Mutations in a minibinder against an HNH endonuclease

The starting design is an 86-residue helical minibinder that rests its second and third helices against the target, an HNH endonuclease or possibly one domain of it. Structures and outcomes are computed rather than measured, so every statement about binding is a prediction drawn from a modeled interface.

Target sequence: MATRLHVLLLLAARTDSRASLQEGHWQTGCLHCRSRIGITAAGKPWPGTTLEHIVPRSWFGRSQAKDLVVQVESADDPRNLALACARCNHQKGRGPDARGPADTRAHAIVERLLATRMSRWRALE

Starting design: SGGDAAEELRSAFEEFFEELLEGGPDLELYVRFDRRFRRRKRRLLRRARNPEERERVEEEYDRRMDRFDRRFLRHFEERARRRARQ

In silico complex, binder last:
């Protein structure tokens, strides 16, 4: 469980064009607020750094999210993963994620976040 | 099916580790195998005849995936240490 989280964090950091390796840690700006967050070389998050599923897991299988889900093959696909600070990730979870994909505003917020993530995309090699 | 779901999962994960050891730890390879393992699990769940079989597939998948992740990270870290010495 914790080990998979660390691998997913590595995938998120290594595909983030804003991330850089400094003194053995991958550092980047939060997807939402740009505050400084990071992970260790082994993928362990700093206090306050979290993994965000941009299209939340609860939306997979919902017809109203189909246009977003087709952009990322699965919930854990690197295109659906980002580093985010704990505060912003929690606020997203309580807000747009909980409202669901049928809510037009929530859908648009998640769509915009995917676009932001892709603008920061860096291929793994 | 012809075989035990646990056996199919074990065989798939063992095949990947042979390939991983030959080429070294690679995040792109991890992503390809993660996708392959998820597809295998979905196929097994579709063939499950009852809730007990579904639970066994889920438990075996979780065990194998956790083991895979730990071995991958170990090799990933070892590769990084060797590069730092060169």
């Amino acid at each position: 469980m914790a080990t998979r989280l660390h691998v997913l964090l590595l995938l998120a950091a290594r595909t983030d064009s804003r991330a850089s390796l400094q003194e053995g840690h991958w550092q980047t700006g939060c997807l939402h607020c740009r505050s400084r967050i990071g992970i260790t070389a082994a993928g362990k998050p700093w206090p306050g750094t979290t993994l965000e599923h941009i299209v939340p897991r609860s939306w997979f299988g919902r017809s109203q999210a189909k246009d977003l889900v087709v952009q990322v093959e699965s919930a854990d696909d690197p295109r659906n993963l980002a580093l985010a600070c704990a505060r912003c990730n929690h606020q997203k979870g309580r807000g747009p994620d909980a409202r669901g994909p049928a809510d037009t505003r929530a859908h648009a917020i998640v769509e915009r976040l995917l676009a932001t993530r892709m603008s920061r995309w860096r291929a793994l090699e | 099916s012809g075989g035990d779901a646990a056996e199919e999962l074990r065989s798939a994960f063992e095949e990947f580790f042979e390939e991983l050891l030959e080429g070294g730890p690679d995040l792109e390879l991890y992503v390809r195998f993660d996708r392959r393992f998820r597809r295998r699990k979905r196929r097994l769940l579709r063939r499950a005849r009852n809730p007990e079989e579904r639970e066994r597939v889920e438990e075996e998948y979780d065990r194998r995936m956790d083991r895979f992740d730990r071995r991958f990270l170990r090799h990933f870290e070892e590769r990084a240490r060797r590069r730092a010495r060169q």

Binder residues Leu27, Tyr30, Val31, Phe72, Leu73 and Phe76 cover a helical patch of the target that includes Val7, Leu10 and Leu11. Around it, binder Asp34 pairs with target Arg4, while binder Arg35 and Arg39 face the target's acidic Glu73/Asp77 region. Each round makes one mutation in the baseline, the best design so far, and is judged against it.

Round 1. Val31→Trp enlarges a helix 2 residue that packs against target Leu11 and Pro78. The mutation is predicted to be strongly deleterious. The tryptophan keeps Pro78 and reaches target Trp121 but leaves Leu11, while binder Leu27 loses target Leu124 and binder Arg35 loses target Asp77. The ring is probably too bulky to fit without displacing its neighbors.

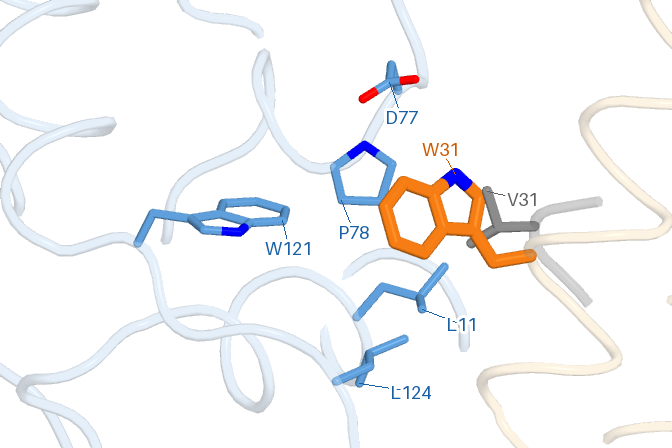
Val31→Trp near target Leu11, Pro78 and Trp121, with the old side chain in gray, the new one in orange and target residues in blue. The close-ups each come from a single predicted structure, whose polar contacts are dashed; the text counts only contacts that most of the models share.

Round 2. Arg54→Ala shortens a helix 3 residue that has no steady contact with the target. This is expected to hurt binding. The alanine makes no contact either, so the interface offers no explanation.

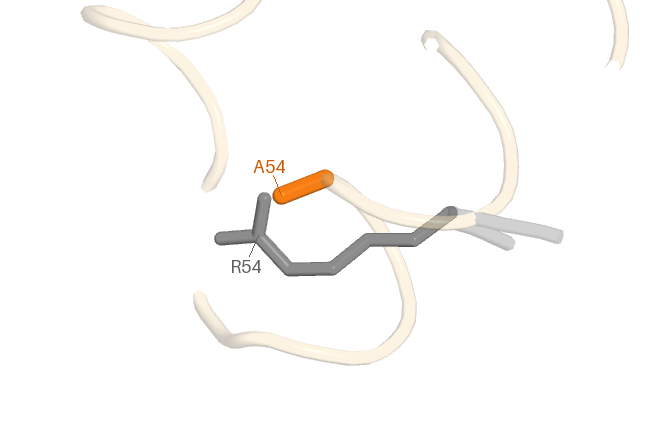
Arg54→Ala, with no target residue close enough to be drawn.

Round 3. Glu28→Arg reverses a helix 2 charge that lies near the like-charged target Glu125. Binding is predicted to be impaired. The arginine packs against target Leu124 and hydrogen-bonds to its backbone. These contacts look favorable and do not account for the loss, so the baseline keeps Glu28.

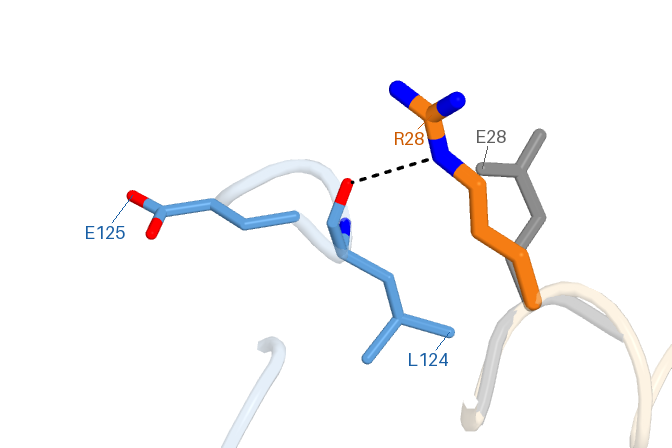
Glu28→Arg beside target Leu124 and Glu125.

Round 4. Ala80→Glu adds an acid late in helix 3, where the alanine has no steady target contact. The change is predicted to be beneficial and enters the baseline. The glutamate forms no steady contact in this model either. It might stabilize the arginine-rich end of the binder's helix, but that is conjecture.

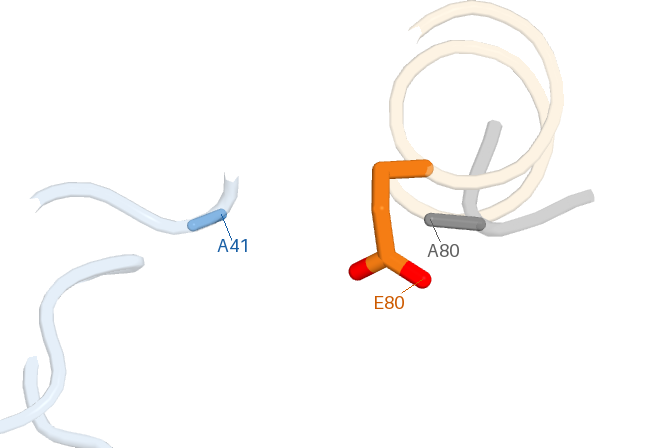
Ala80→Glu near target Ala41.

Round 5. Arg70→Glu reverses the charge of a helix 3 residue that packs against target Thr3. The predicted effect is neutral, and Arg70 stays. The glutamate only grazes target Met1 and Thr3, which suggests that the original packing contributes little.

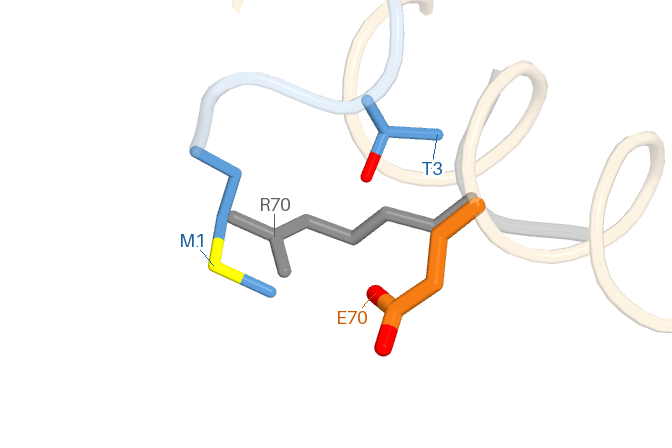
Arg70→Glu near target Met1 and Thr3.

Round 6. Asp62→Glu lengthens a helix 3 acid that makes no steady contact with the target. Predicted binding is essentially unchanged, and the mutation is not kept. Glu62 also stays clear of the target, and binder Asp66 stops packing against target Met1 at no evident cost.

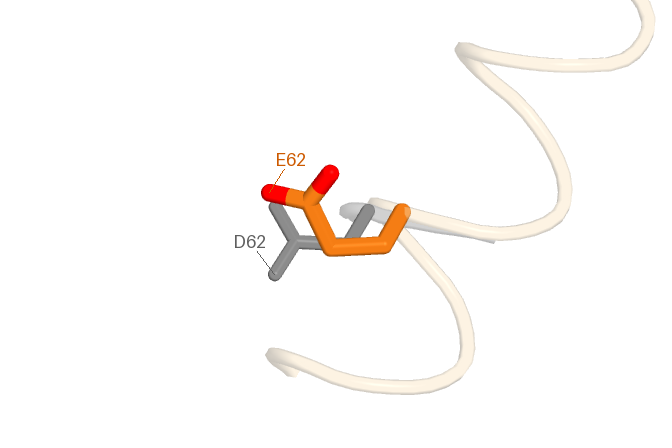
Asp62→Glu, with no target residue within drawing range.

Round 7. Leu73→Tyr puts an aromatic ring in place of a helix 3 leucine that rests on target Thr3 and Val7. This is predicted to improve binding and is carried forward. The tyrosine keeps both contacts, adds target His6 and Ala42, and hydrogen-bonds to the Ala42 backbone. Binder Glu77 gains a salt bridge to target Lys44, although binder Arg35 loses its bridge to target Glu73 and packing on target Met1 and Thr3 thins elsewhere. Tyrosine likely suits this spot because it extends the nonpolar contact and ends in a hydroxyl that can bond to the adjoining loop.

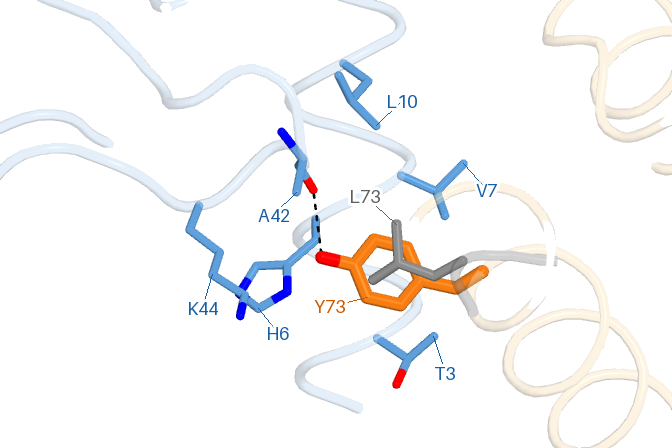
Leu73→Tyr among target Thr3, His6, Val7, Ala42 and Lys44.

Round 8. Arg54→Ala is tried in the baseline that now carries Glu80 and Tyr73, where the arginine still lacks a steady target contact. This time it is predicted to be neutral, and it is not adopted. Ala54 stays away from the target, while binder Arg38 loses a salt bridge to target Asp77. The contrast with round 2 may reflect the changed background or variation between models.

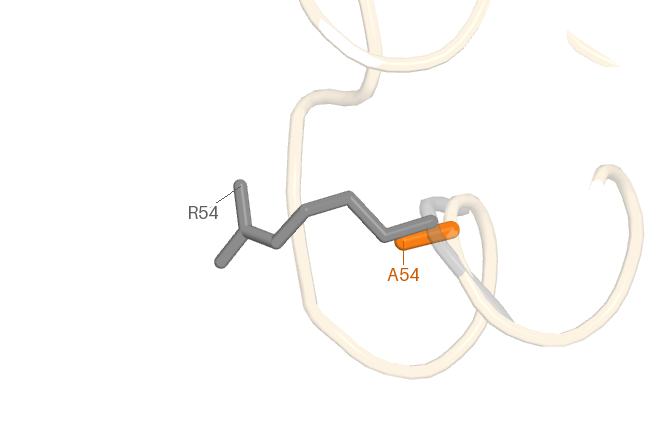
Arg54→Ala, with no target residue near enough to appear.

Round 9. Phe72→His replaces the helix 3 ring that packs against target Val7 with a smaller, polar one. The mutation is expected to hurt binding severely. The model finds no reliable placement for the binder, so new contacts cannot be described. Histidine is plausibly a poor partner for the nonpolar valine.

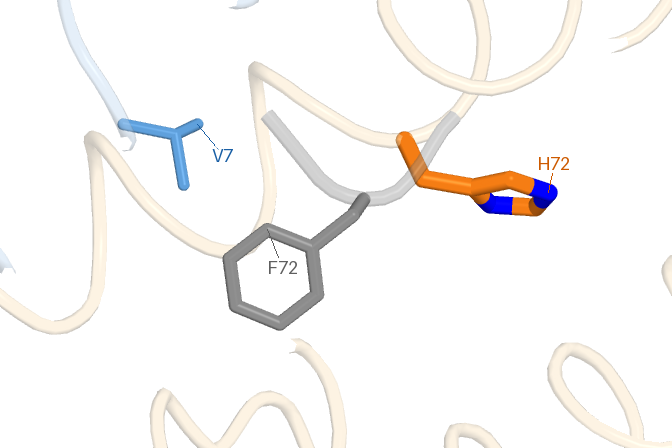
Phe72→His beside target Val7.

Round 10. Met65→Arg places a positive charge on helix 3, where the methionine just brushes target Arg4. It is predicted to impair binding. The new arginine sits close to Arg4, which loses its hydrogen bond with binder Tyr30 and its packing with binder Asp69, and the bridge from binder Arg38 to target Asp77 also goes. Repulsion probably pushes Arg4 away from its partners.

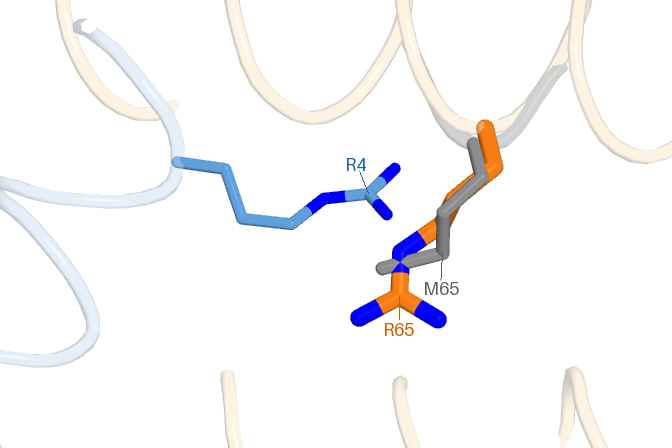
Met65→Arg next to target Arg4.

Round 11. Phe72→Met exchanges the ring on target Val7 for a flexible, nonpolar chain. The prediction is strongly deleterious, and again the complex cannot be modeled with confidence. Together with round 9, this suggests that neither a ring nor hydrophobicity alone suffices. Phenylalanine's size and shape may matter for covering Val7 or for holding the binder's helices together.

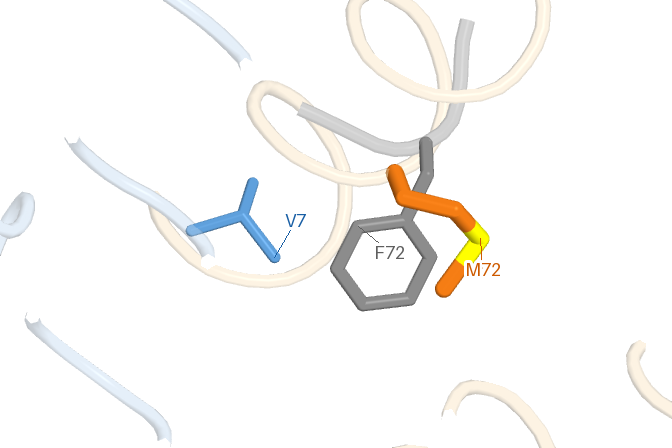
Phe72→Met beside target Val7.

Round 12. Glu80→Asp shortens an acid that, in the current baseline, lightly touches target Ala41. A large impairment of binding is predicted. The aspartate skims target Ala41 and Ala42, binder Tyr73 stops packing on Ala42, and binder Arg38 loses target Asp77. Aspartate favors helices less than alanine or glutamate does, so it may unsettle this end of helix 3 and shift the tyrosine.

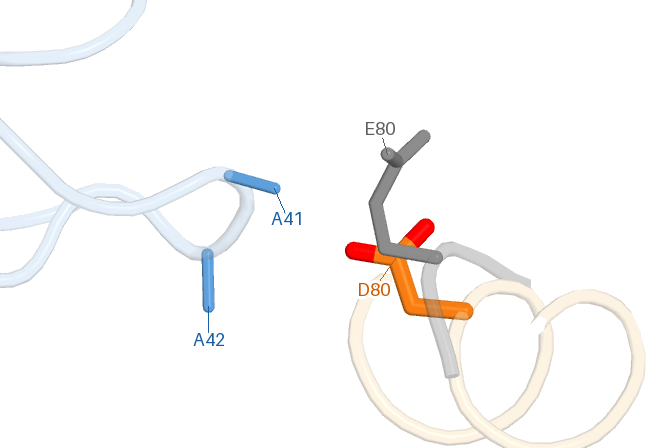
Glu80→Asp near target Ala41 and Ala42.

Round 13. Arg35→Glu reverses a helix 2 charge that forms a salt bridge with target Asp77 and lies near target Arg79. This is expected to hurt binding greatly. The glutamate now faces the like-charged Asp77, binder Arg38 loses its bridge to that residue, and binder Val31 leaves target Pro78. Binder Glu28 gains packing on target Leu124, but turning an attraction into a repulsion likely outweighs it.

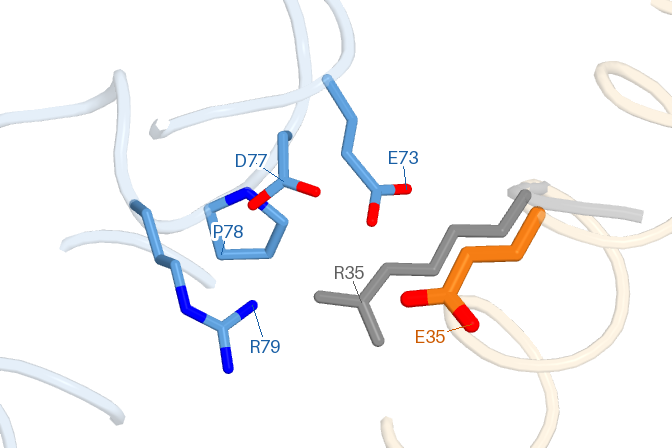
Arg35→Glu among target Glu73, Asp77, Pro78 and Arg79.

Round 14. Arg70→Ala trims a side chain that now makes only glancing contact with target Thr3. The change is predicted to make little difference and is set aside. Alanine grazes Thr3 just as lightly, and binder Arg38 again loses target Asp77. As in round 5, position 70 appears peripheral.

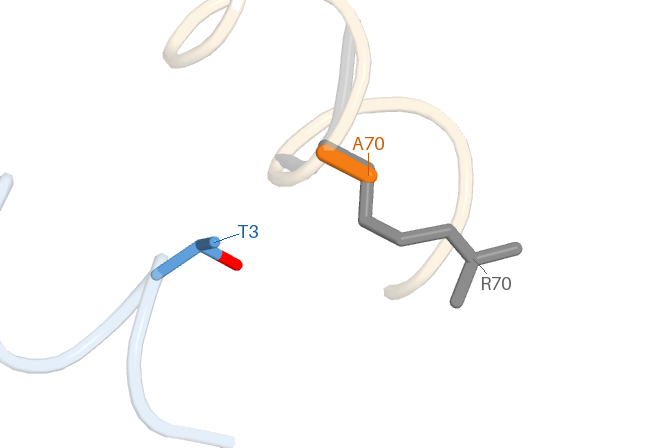
Arg70→Ala near target Thr3.

Round 15. Leu27→Lys introduces a charge where the helix 2 leucine nestles against target Leu10, Leu11, Arg14 and Leu124. The mutation is predicted to be highly deleterious. No dependable binding arrangement emerges, probably because a charged group is costly to bury among leucines.

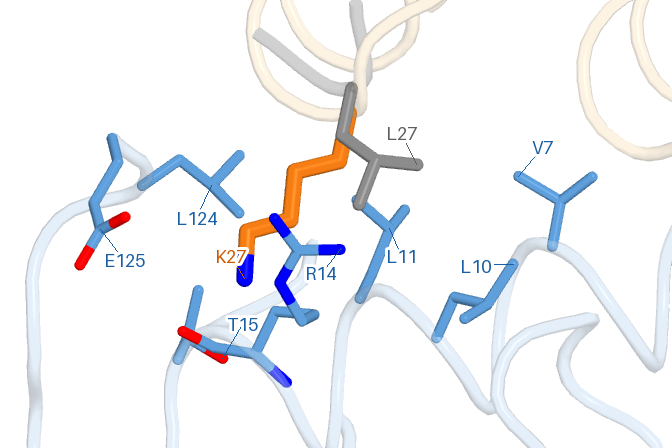
Leu27→Lys laid onto the earlier design's pose, near target Leu10, Leu11, Arg14 and Leu124.

Round 16. Leu27→Glu puts the opposite charge into the same cluster of target leucines, beside target Arg14. Binding is predicted to be sharply impaired, and the binder's position is again uncertain. Since both charges fare badly, the site appears to need nonpolar packing more than a partner for Arg14.

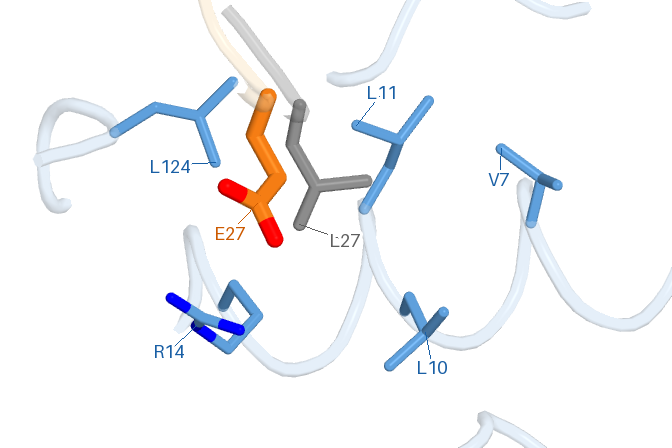
Leu27→Glu laid onto the earlier design's pose, near target Leu10, Leu11, Arg14 and Leu124.

Round 17. Asp62→Glu is tried in the baseline containing Tyr73, with the aspartate still making no steady target contact. Here it is expected to help, and it joins the baseline. Glu62 has no steady contact either. Binder Arg35 regains its bridge to target Glu73, while binder Val31 loses target Pro78 and binder Arg38 loses target Asp77. Any benefit is probably indirect, and the neutral result in round 6 suggests that it depends on context or on modeling variation.

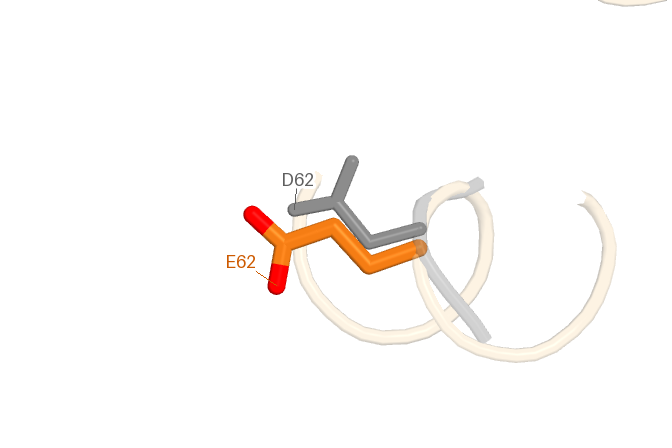
Asp62→Glu, with no target residue close enough to be shown.

Round 18. Asp69→Ala removes a helix 3 acid that packs against target Arg4 and forms a salt bridge with it. The predicted effect is deleterious. Alanine retains the packing, but Arg4 loses its bonds to binder Tyr30 and Asp34, pairing instead with binder Glu62 and Asp66 and resting on Met65. Asp69 seems to hold Arg4 in a more favorable position than these replacements offer.

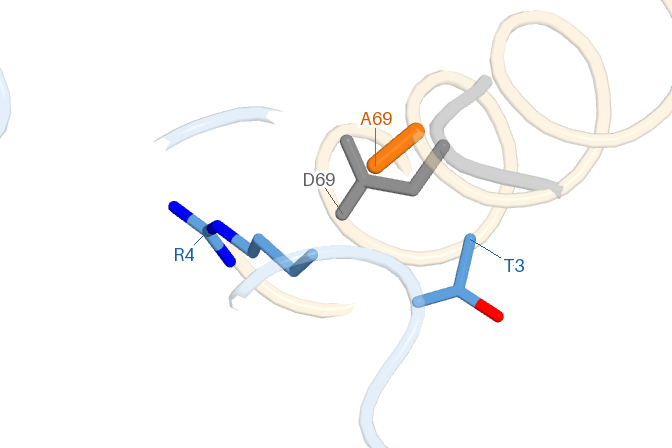
Asp69→Ala beside target Thr3 and Arg4.

Round 19. Arg35→Asp substitutes a short acid for the arginine that now bridges target Glu73 and Asp77. The mutation is expected to hurt binding badly, so the baseline stands. The aspartate lies near the like-charged Glu73, and binder Glu77 loses target Lys44, although binder Asp66 regains packing on target Met1. As with glutamate, the likely cause is an acid facing an acidic surface.

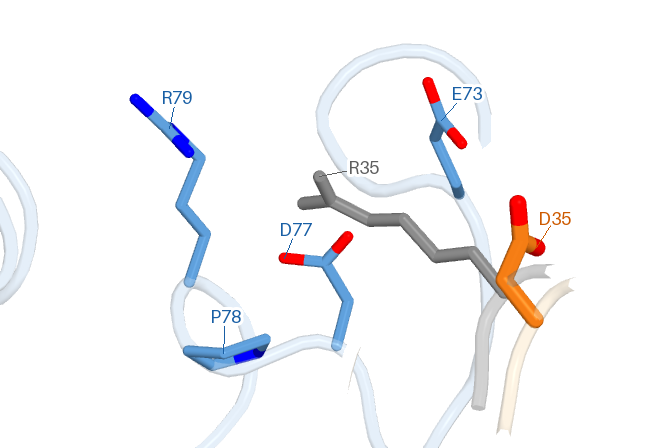
Arg35→Asp among target Glu73, Asp77, Pro78 and Arg79.

The best design carries Ala80→Glu, Leu73→Tyr and Asp62→Glu. It is predicted to bind far better than the starting design, and its interface is modeled with confidence.

Final design: SGGDAAEELRSAFEEFFEELLEGGPDLELYVRFDRRFRRRKRRLLRRARNPEERERVEEEYERRMDRFDRRFYRHFEERERRRARQ

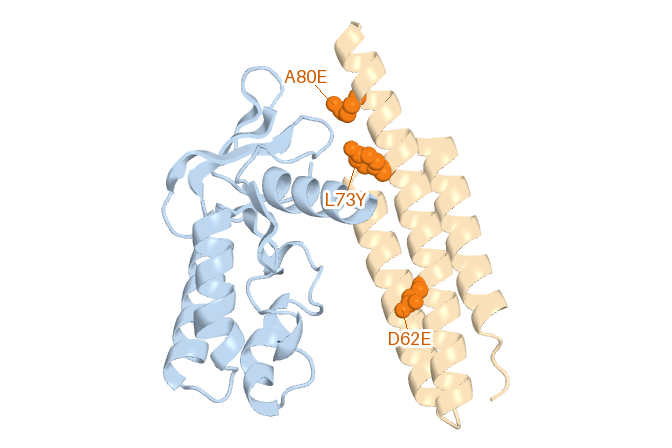
The final complex, with the target in pale blue, the binder in pale orange and the side chains that differ from the start as orange spheres.

Against this target, the predictions favor a closely fitted nonpolar center over Val7, Leu10 and Leu11. On the binder, that means leucine rather than a charge at position 27, a compact valine rather than tryptophan at 31, and phenylalanine rather than histidine or methionine at 72. Tyrosine is favored at 73, where it reaches target His6 and the Ala42 backbone.

Around that center, the predictions favor complementary charges. Target Arg4 is best met by binder Asp69, working alongside Asp34 and Tyr30, with no arginine at 65. Target Glu73 and Asp77 call for arginine at binder position 35, where acids should be avoided. Binder Tyr30, Asp34, Arg38, Arg39, Phe76 and Glu77 all contact the target in the final model, but their individual importance is untested.

At the margins, position 70 tolerates substitution, while glutamate is favored over arginine at 28, over alanine or aspartate at 80 and, less consistently, over aspartate at 62. Direct contacts explain little of these preferences, so they are less certain guides than nonpolar fit at the center and matched charges around it.